User: The target is a putative thioesterase domain-containing protein from Alteromonadales: MQNDYQQWLQSLQTTWHDTIPMSRFMGLRTLNFDGSCLTTEAELAPNNLNLHQTMFAGSIYTQCTLTGWGLVWMQLKQQHLQGDIVLAHGDIRYLRPVTDAKPLAAASVKASGLSSISTPLPSKLELTIEVNLLSKDASAAKFIGRYVVLKPKY

The starting minibinder is: DKDENRMRQSLEVVVEVDRDASLDKILKLLFFVGLNVDVNLRDVDEIRMIVDIFEDEDGKLYLRVRIEIDFRDDDD

Structure prediction before any mutation:
């Protein structure tokens, strides 16, 4: 179980870096998964900074969105299911500047989830994920994402 | 009143997207369209960004980005 989590974290990170160049650009890395919560880190380097030397809002949104996407991906792995994950709705509130050298984001399921997933996978499944991006151990951005899991095309 | 209009600003952008658009493509769109939020939160009450993917009656997919910025009143 714990060895599976570490292998899945590495797989997720590799998938991001190989298919989403923005994740490499941001220095996005998977950090931890405990079965319910996924955490990620990014690098606050010049490529992620705004004019005030805080994290650029586009980078904040991307880290939040991908961390939520990653949690859905982890949930599918736990249930031995496959599907194409699409973000149908994103709602982010920017609360304070992000100044940490390695900003941390944590994603958890806000509204029910994979316990209602039937087998075979239904044609459309939705999960609502909450993501908090921290600066100095306080919420700097709060994101609510509604993700749709679609049956694989092939 | 003009001052009331300056207390809140909003922007909405809607673009058609291909049904096979990848997450990477959508994130690149949002990154380049995204608000350069140089936030001094003392001057701003709230910044909110809402992103939707929706489908019209003909089956065409759209990305809608709405950004709302509420500014603090100078008199406060």
């Amino acid at each position: 179980m714990q060895n599976d989590y570490q292998q899945w974290l590495q797989s997720l990170q590799t998938t991001w870096h190989d298919t989403i160049p923005m994740s490499r650009f941001m220095g996005l890395r998977t950090l931890n998964f405990d079965g319910s919560c996924l955490t990620t880190e990014a690098e606050l380097a010049p490529n992620n900074l705004n004019l005030h030397q805080t994290m650029f809002a586009g980078s904040i949104y991307t880290q939040c969105t991908l961390t939520g996407w990653g949690l859905v991906w982890m949930q599918l792995k736990q249930q031995h299911l496959q599907g194409d994950i699409v973000l149908a709705h994103g709602d982010i509130r920017y609360l304070r500047p992000v100044t940490d050298a390695k900003p941390l984001a944590a994603a958890s399921v806000k509204a029910s989830g994979l316990s209602s997933i039937s087998t075979p996978l239904p044609s459309k499944l939705e999960l609502t994920i909450e993501v908090n991006l921290l600066s100095k151990d306080a919420s700097a951005a709060k994101f609510i994402g509604r993700y749709v899991v679609l049956k694989p095309k092939y | 009143d003009k001052d009331e209009n300056r207390m809140r600003q909003s922007l909405e952008v809607v673009v058609e997207v291909d049904r096979d658009a990848s997450l990477d493509k959508i994130l690149k769109l949002l990154f380049f369209v995204g608000l350069n939020v140089d936030v001094n939160l003392r001057d701003v009450d709230e910044i909110r960004m809402i992103v939707d993917i929706f489908e019209d009656e003909d089956g065409k997919l759209y990305l809608r980005v709405r950004i709302e910025i509420d500014f603090r009143d100078d008199d406060d």

Model: All structures and changes in binding described here are predictions, not measurements.

User: What happens with lysine in place of Arg48 and glutamate in place of Val51? On this binder strand, Arg48 salt-bridges target Asp91 beside Arg93, while Val51 touches target Tyr61 and pairs backbones with Gly90.

Model: Predicted binding is weaker, so the starting design remains the current lead. No reliable pose emerges, but burying a charge against Tyr61 may be costly.

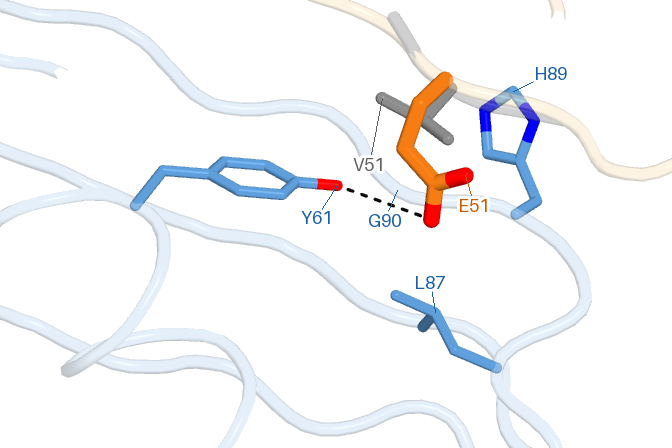
Glutamate in place of Val51 near target Tyr61 and Gly90, with the old side chain gray, the new orange and target residues blue. In every panel, a dashed line is a polar contact in that particular model; a bond that most other predictions lack is treated as absent in the text.

User: And serine in place of Leu27, with methionine in place of Leu41? The helical Leu27 touches target Thr65 and Leu66; the loop's Leu41 touches target Arg96 and Pro97.

Model: Predicted binding is essentially unchanged, and the lead stays. Ser27 only grazes target Met22 and Met41 has no steady partner, so those leucine contacts seem dispensable here.

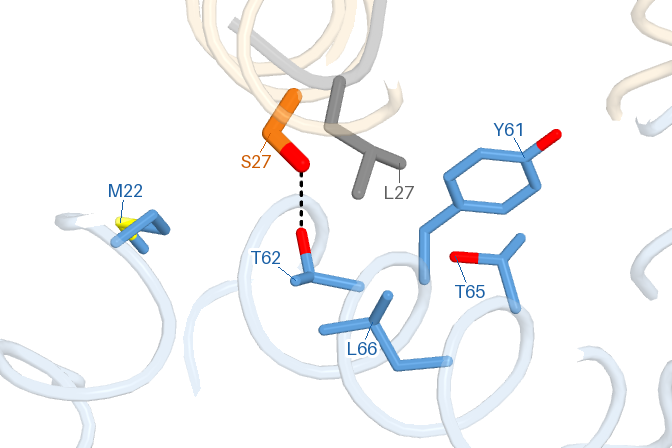
Serine in place of Leu27, near target Thr65 and Leu66.

User: What about valine in place of both Leu30 and Ile47? They rest on target Tyr61 and Tyr94 respectively, with Ile47 also pairing backbones.

Model: The modelled interface improves, making this the current lead. Both valines keep those contacts, and binder Met49 gains target Tyr94. Smaller side chains may let neighbors settle closer.

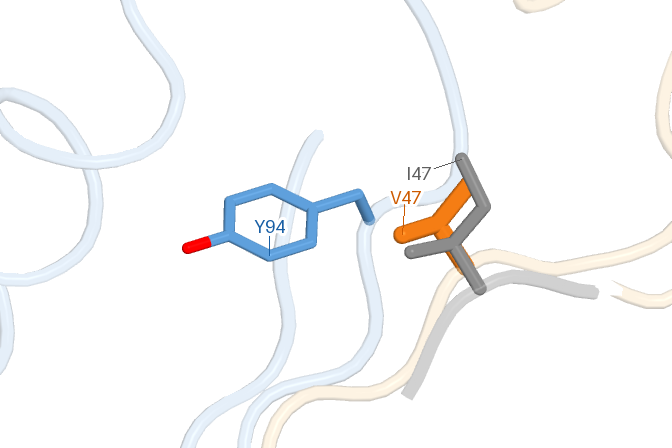
Valine in place of Ile47, beside target Tyr94.

User: Suppose we put isoleucine in place of Val51, against target Tyr61, and asparagine in place of Asp52, which hydrogen-bonds to target His89?

Model: This variant is a poorer predicted binder. Its placement is uncertain, so crowding at Tyr61 or a weakened His89 bond are only guesses.

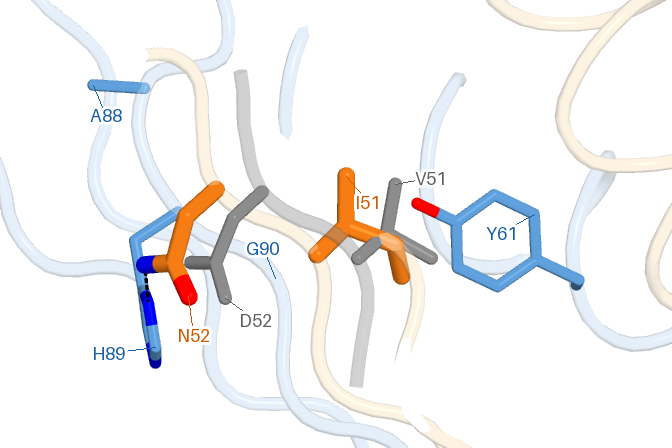
Isoleucine in place of Val51 and asparagine in place of Asp52, near target Tyr61 and His89.

User: How about threonine in place of Val39, which brushes target His52, and valine in place of Met49, which contacts target Tyr61, Ile92 and Tyr94?

Model: The pair is predicted to impair binding. Thr39 gains target Ala57 and Tyr94, but Val49 loses Tyr61, probably lacking methionine's reach.

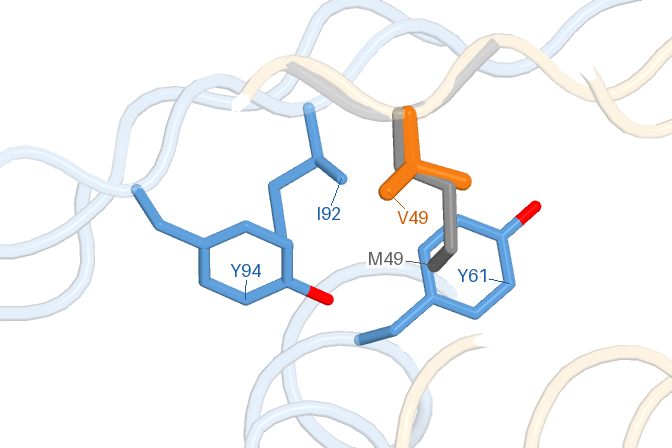
Valine in place of Met49, near target Tyr61, Ile92 and Tyr94.

User: In the helix, Asp24 touches target Ile20 and Pro21, and Leu27 touches target Tyr61, Thr62, Thr65 and Leu66. What of isoleucine in place of Asp24 and methionine in place of Leu27?

Model: The modelled interface deteriorates. Ile24 finds no steady partner, Met27 only skims Thr62, and binder Leu23 loses Ile20, suggesting a looser helix fit.

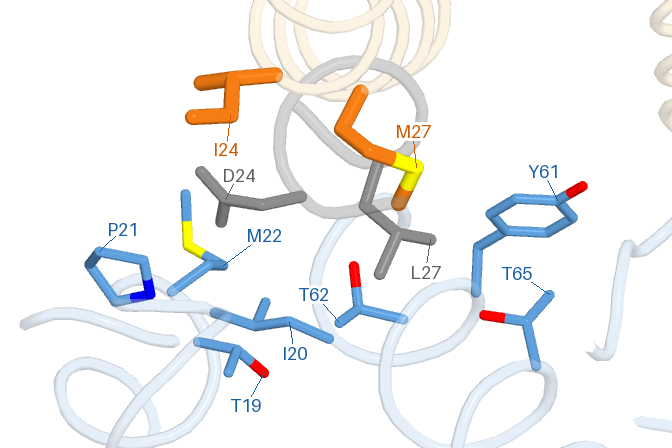
Isoleucine in place of Asp24 and methionine in place of Leu27, near target Ile20 and Thr62.

User: And phenylalanine in place of Leu35, on target Phe56, with asparagine in place of Arg48, target Asp91's partner?

Model: Predicted binding weakens. Phe35 keeps Phe56, while Asn48 hydrogen-bonds to Asp91 and the target's Ile92 backbone. Neutral bonds may not compensate for the salt bridge.

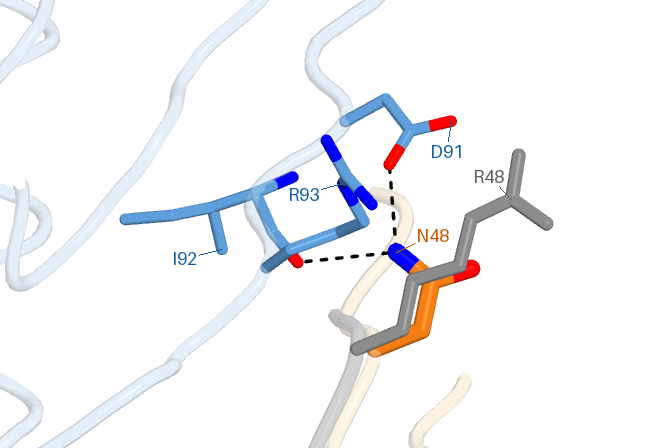
Asparagine in place of Arg48, near target Asp91, Ile92 and Arg93.

User: What about alanine in place of Gly34, which grazes target Ala57, and aspartate in place of Glu57, a loop residue without steady contacts?

Model: Predicted binding is much stronger, and this becomes the current lead. Ala34 meets target Phe56, and binder Phe31 gains target Phe25; Asp57 stays unengaged. Alanine plausibly steadies the helix while adding nonpolar contact, though its effect isn't isolated.

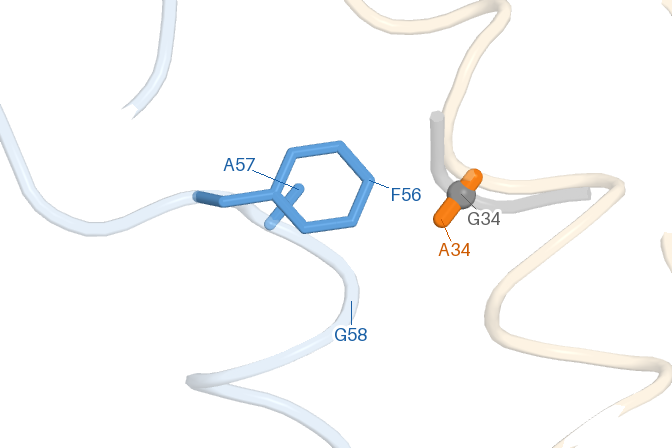
Alanine in place of Gly34, near target Phe56 and Ala57.

User: Consider phenylalanine in place of Val30, isoleucine in place of Val47, histidine in place of Arg48 and asparagine in place of Ile50. The originals meet target Tyr61, Tyr94, Asp91 and, faintly, His89 through Asp91, respectively.

Model: The modelled interface deteriorates sharply, with no dependable pose. Crowding at Tyr61 or a lost salt bridge could contribute.

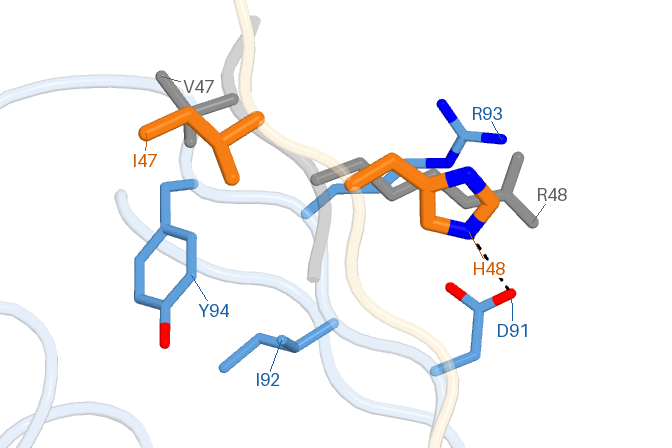
Histidine in place of Arg48 and isoleucine in place of Val47, near target Asp91 and Tyr94.

User: And glycine in place of Ala34, on target Phe56, with tryptophan in place of Ile53, which pairs backbones with target Ala88?

Model: This is a poorer predicted binder. Gly34 loses Phe56, again suggesting alanine's value. Trp53 touches Ala88 and bonds to the target's Leu87 backbone, but the original pairing disappears.

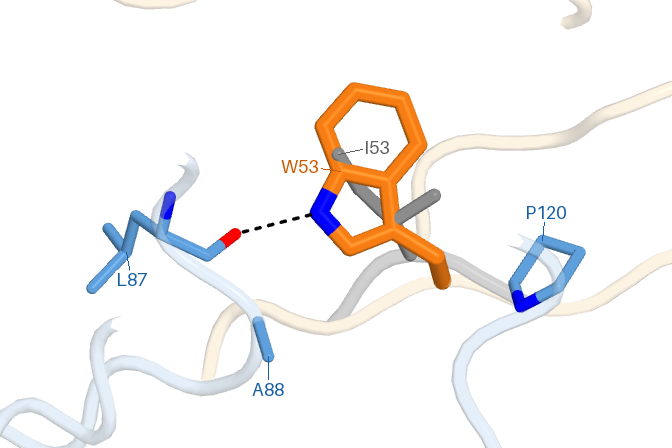
Tryptophan in place of Ile53, near target Leu87 and Ala88.

User: What of aspartate in place of Glu46, which salt-bridges target Arg93, and leucine in place of Val47, on target Tyr94?

Model: These mutations are predicted to improve binding and join the current lead. The salt bridge, backbone pairing and Tyr94 contact persist. Leucine may fit the ring better, but the contacts show no clear cause.

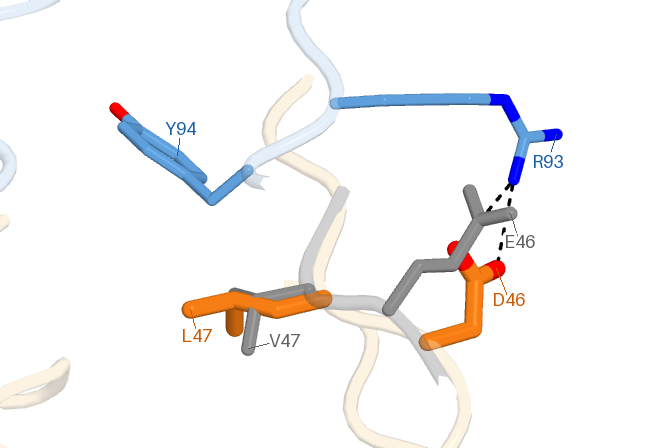
Aspartate in place of Glu46 and leucine in place of Val47, beside target Arg93 and Tyr94.

User: Take proline in place of both Asp18 and Arg42, lysine in place of Leu61 and asparagine in place of Asp75. None steadily touches the target.

Model: Predicted binding is stronger, so this is now the current lead. The new residues make no steady contact either, but binder Val37 gains target Tyr94 and binder Val39 gains target Ala57. The prolines might stiffen their loops.

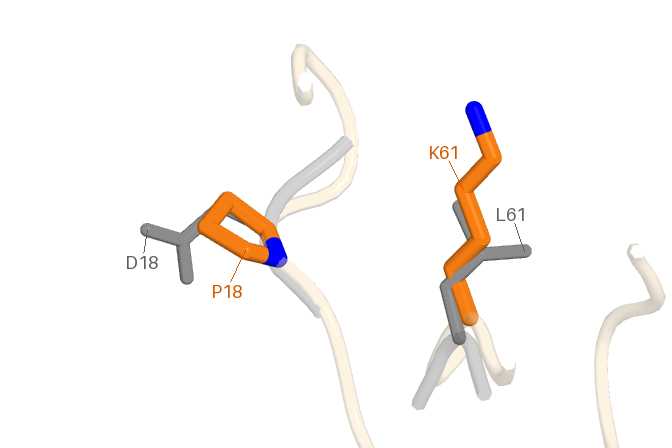
Proline in place of Asp18 and lysine in place of Leu61, with no target residue close enough to draw.

User: How about serine in place of Asn40 and arginine in place of Met49? Asn40 touches target His52 and Pro97 and hydrogen-bonds to Thr54; Met49 touches target Tyr61 and Ile92.

Model: Predicted binding is far weaker. Ser40 only brushes His52. Arg49 adds hydrogen bonds to target Tyr94 and the Ala57 backbone, but probably buries its charge in nonpolar surroundings.

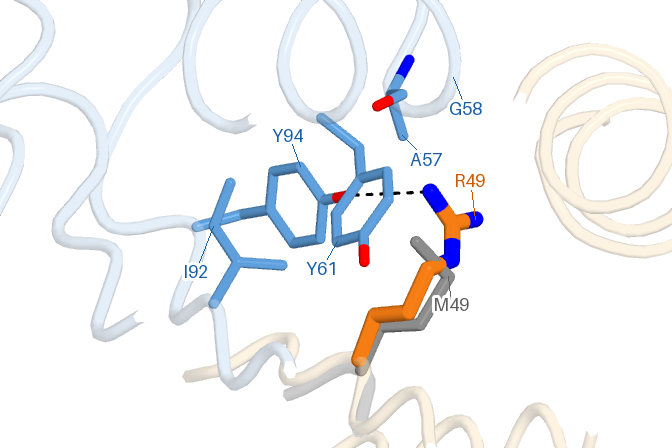
Arginine in place of Met49, near target Ala57, Tyr61, Ile92 and Tyr94.

User: And glutamate in place of that same Asn40, with tryptophan in place of Leu47, on target Tyr94?

Model: The modelled interface deteriorates. Glu40 loses asparagine's contacts. Trp47 touches target Ala57 and Tyr94 while binder Val37 loses both, so the ring may displace its neighbor.

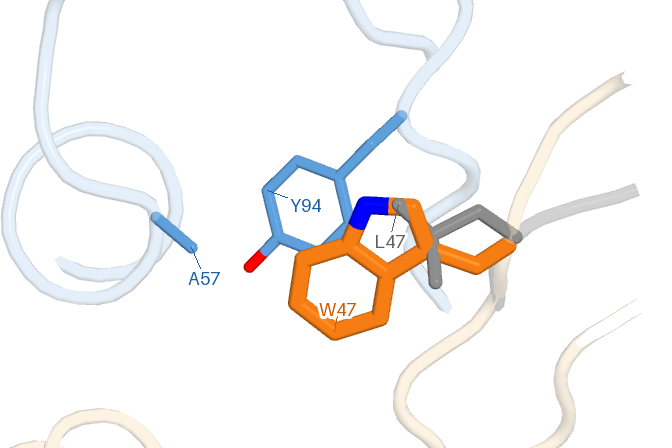
Tryptophan in place of Leu47, near target Ala57 and Tyr94.

User: Consider tyrosine in place of both Phe31 and Val51, glutamine in place of Val39 and valine in place of Leu47. Phe31 touches target Met22 and Gly58, Val51 target Tyr61, Val39 target Ala57 and Tyr94, and Leu47 target Tyr94.

Model: This is a much poorer predicted binder. Tyr31 adds target Phe56, Tyr51 hydrogen-bonds to Tyr61, Val47 keeps Tyr94, and Gln39 trades Ala57 for a bond to the target's Arg96 backbone. Burying polar groups may outweigh the added contacts.

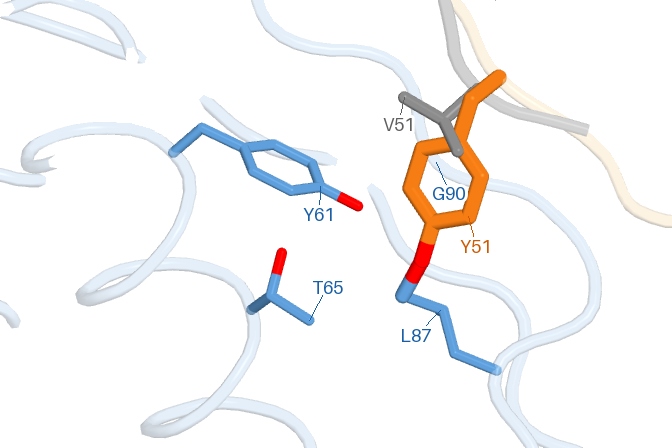
Tyrosine in place of Val51, near target Tyr61, Leu87 and Gly90.

User: What about asparagine in place of Leu27, tyrosine in place of Phe31, histidine in place of Asp38 and threonine in place of Ile50? Leu27 touches target Tyr61, Thr65 and Leu66, and Phe31 target Met22 and Gly58. Asp38 and Ile50 graze target His52 and His89 through Asp91, respectively.

Model: Together they are predicted to impair binding severely. Asn27 swaps its packing for a hydrogen bond to Thr65, Tyr31 adds target Ser59, His38 disengages, and Thr50 rests on His89 and Asp91. Tyrosine's hydroxyl may again be unwelcome, though no single cause is established.

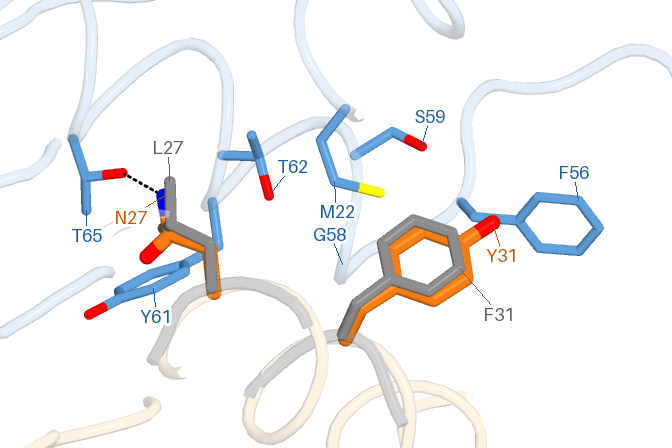
Asparagine in place of Leu27 and tyrosine in place of Phe31, near target Met22, Ser59 and Thr65.

User: And methionine in place of Leu27, on target Tyr61, Thr65 and Leu66, with asparagine in place of Asp38, which skims target His52?

Model: Predicted binding is much weaker. Met27 exchanges Leu66 for target Thr62, Asn38 disengages, and binder Val39 and Asn40 lose target Ala57 and Pro97. These shifts hardly explain so large a drop.

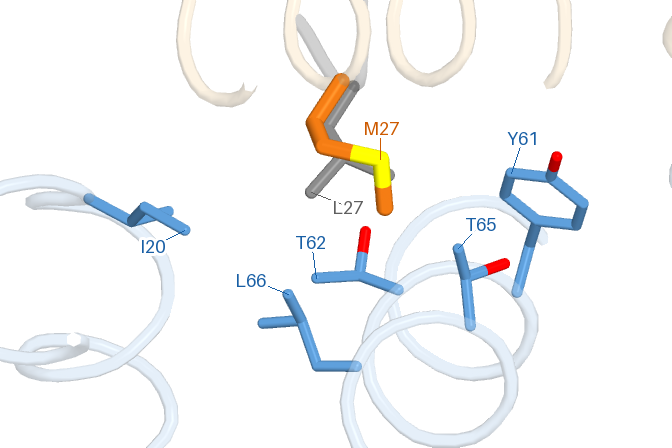
Methionine in place of Leu27, near target Tyr61, Thr62, Thr65 and Leu66.

User: Which design comes out best, and what does this target want?

Model: The lead carrying the two new prolines is best, a far better predicted binder than the start: DKDENRMRQSLEVVVEVPRDASLDKILKLVFFVALNVDVNLPDVDDLRMIVDIFEDDDGKKYLRVRIEIDFRDDND

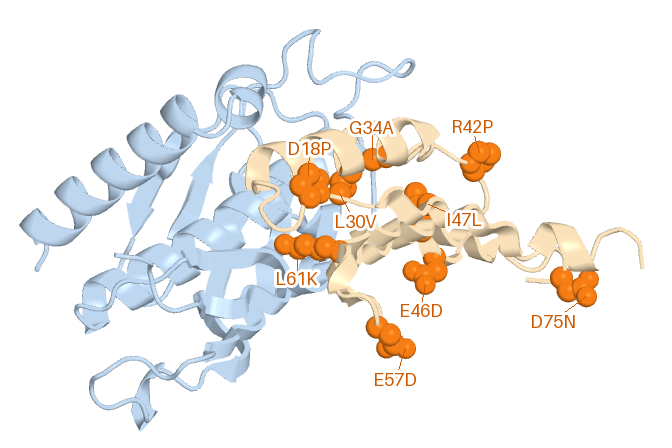
The final complex, target pale blue and binder pale orange, with side chains that differ from the start as orange spheres.

The predictions favor a binder strand paired with target Ala88, Gly90, Ile92 and Tyr94. Along it, they favor an acid at 46 for target Arg93, arginine at 48 for Asp91 and aspartate at 52 for His89. The nonpolar positions suit leucine at 47 against Tyr94, and methionine at 49 and valine at 51 against Tyr61.

In the binder helix, they favor nonpolar Leu23, Leu27, Val30, Phe31 and Leu35 over target Ile20, Met22, Phe56, Tyr61 and Leu66, with alanine at 34, although one variant tolerates serine at 27. The binder loop contributes Val37 and Val39 against target Ala57 and Tyr94, and Asn40 bonded to target Thr54.

They disfavor charge at binder positions 49 and 51, tyrosine at 31, methionine at 27, bulky rings at 30, 47, 51 and 53, and replacing Asn40 or Arg48. Since mutations always come in groups, each preference remains an inference.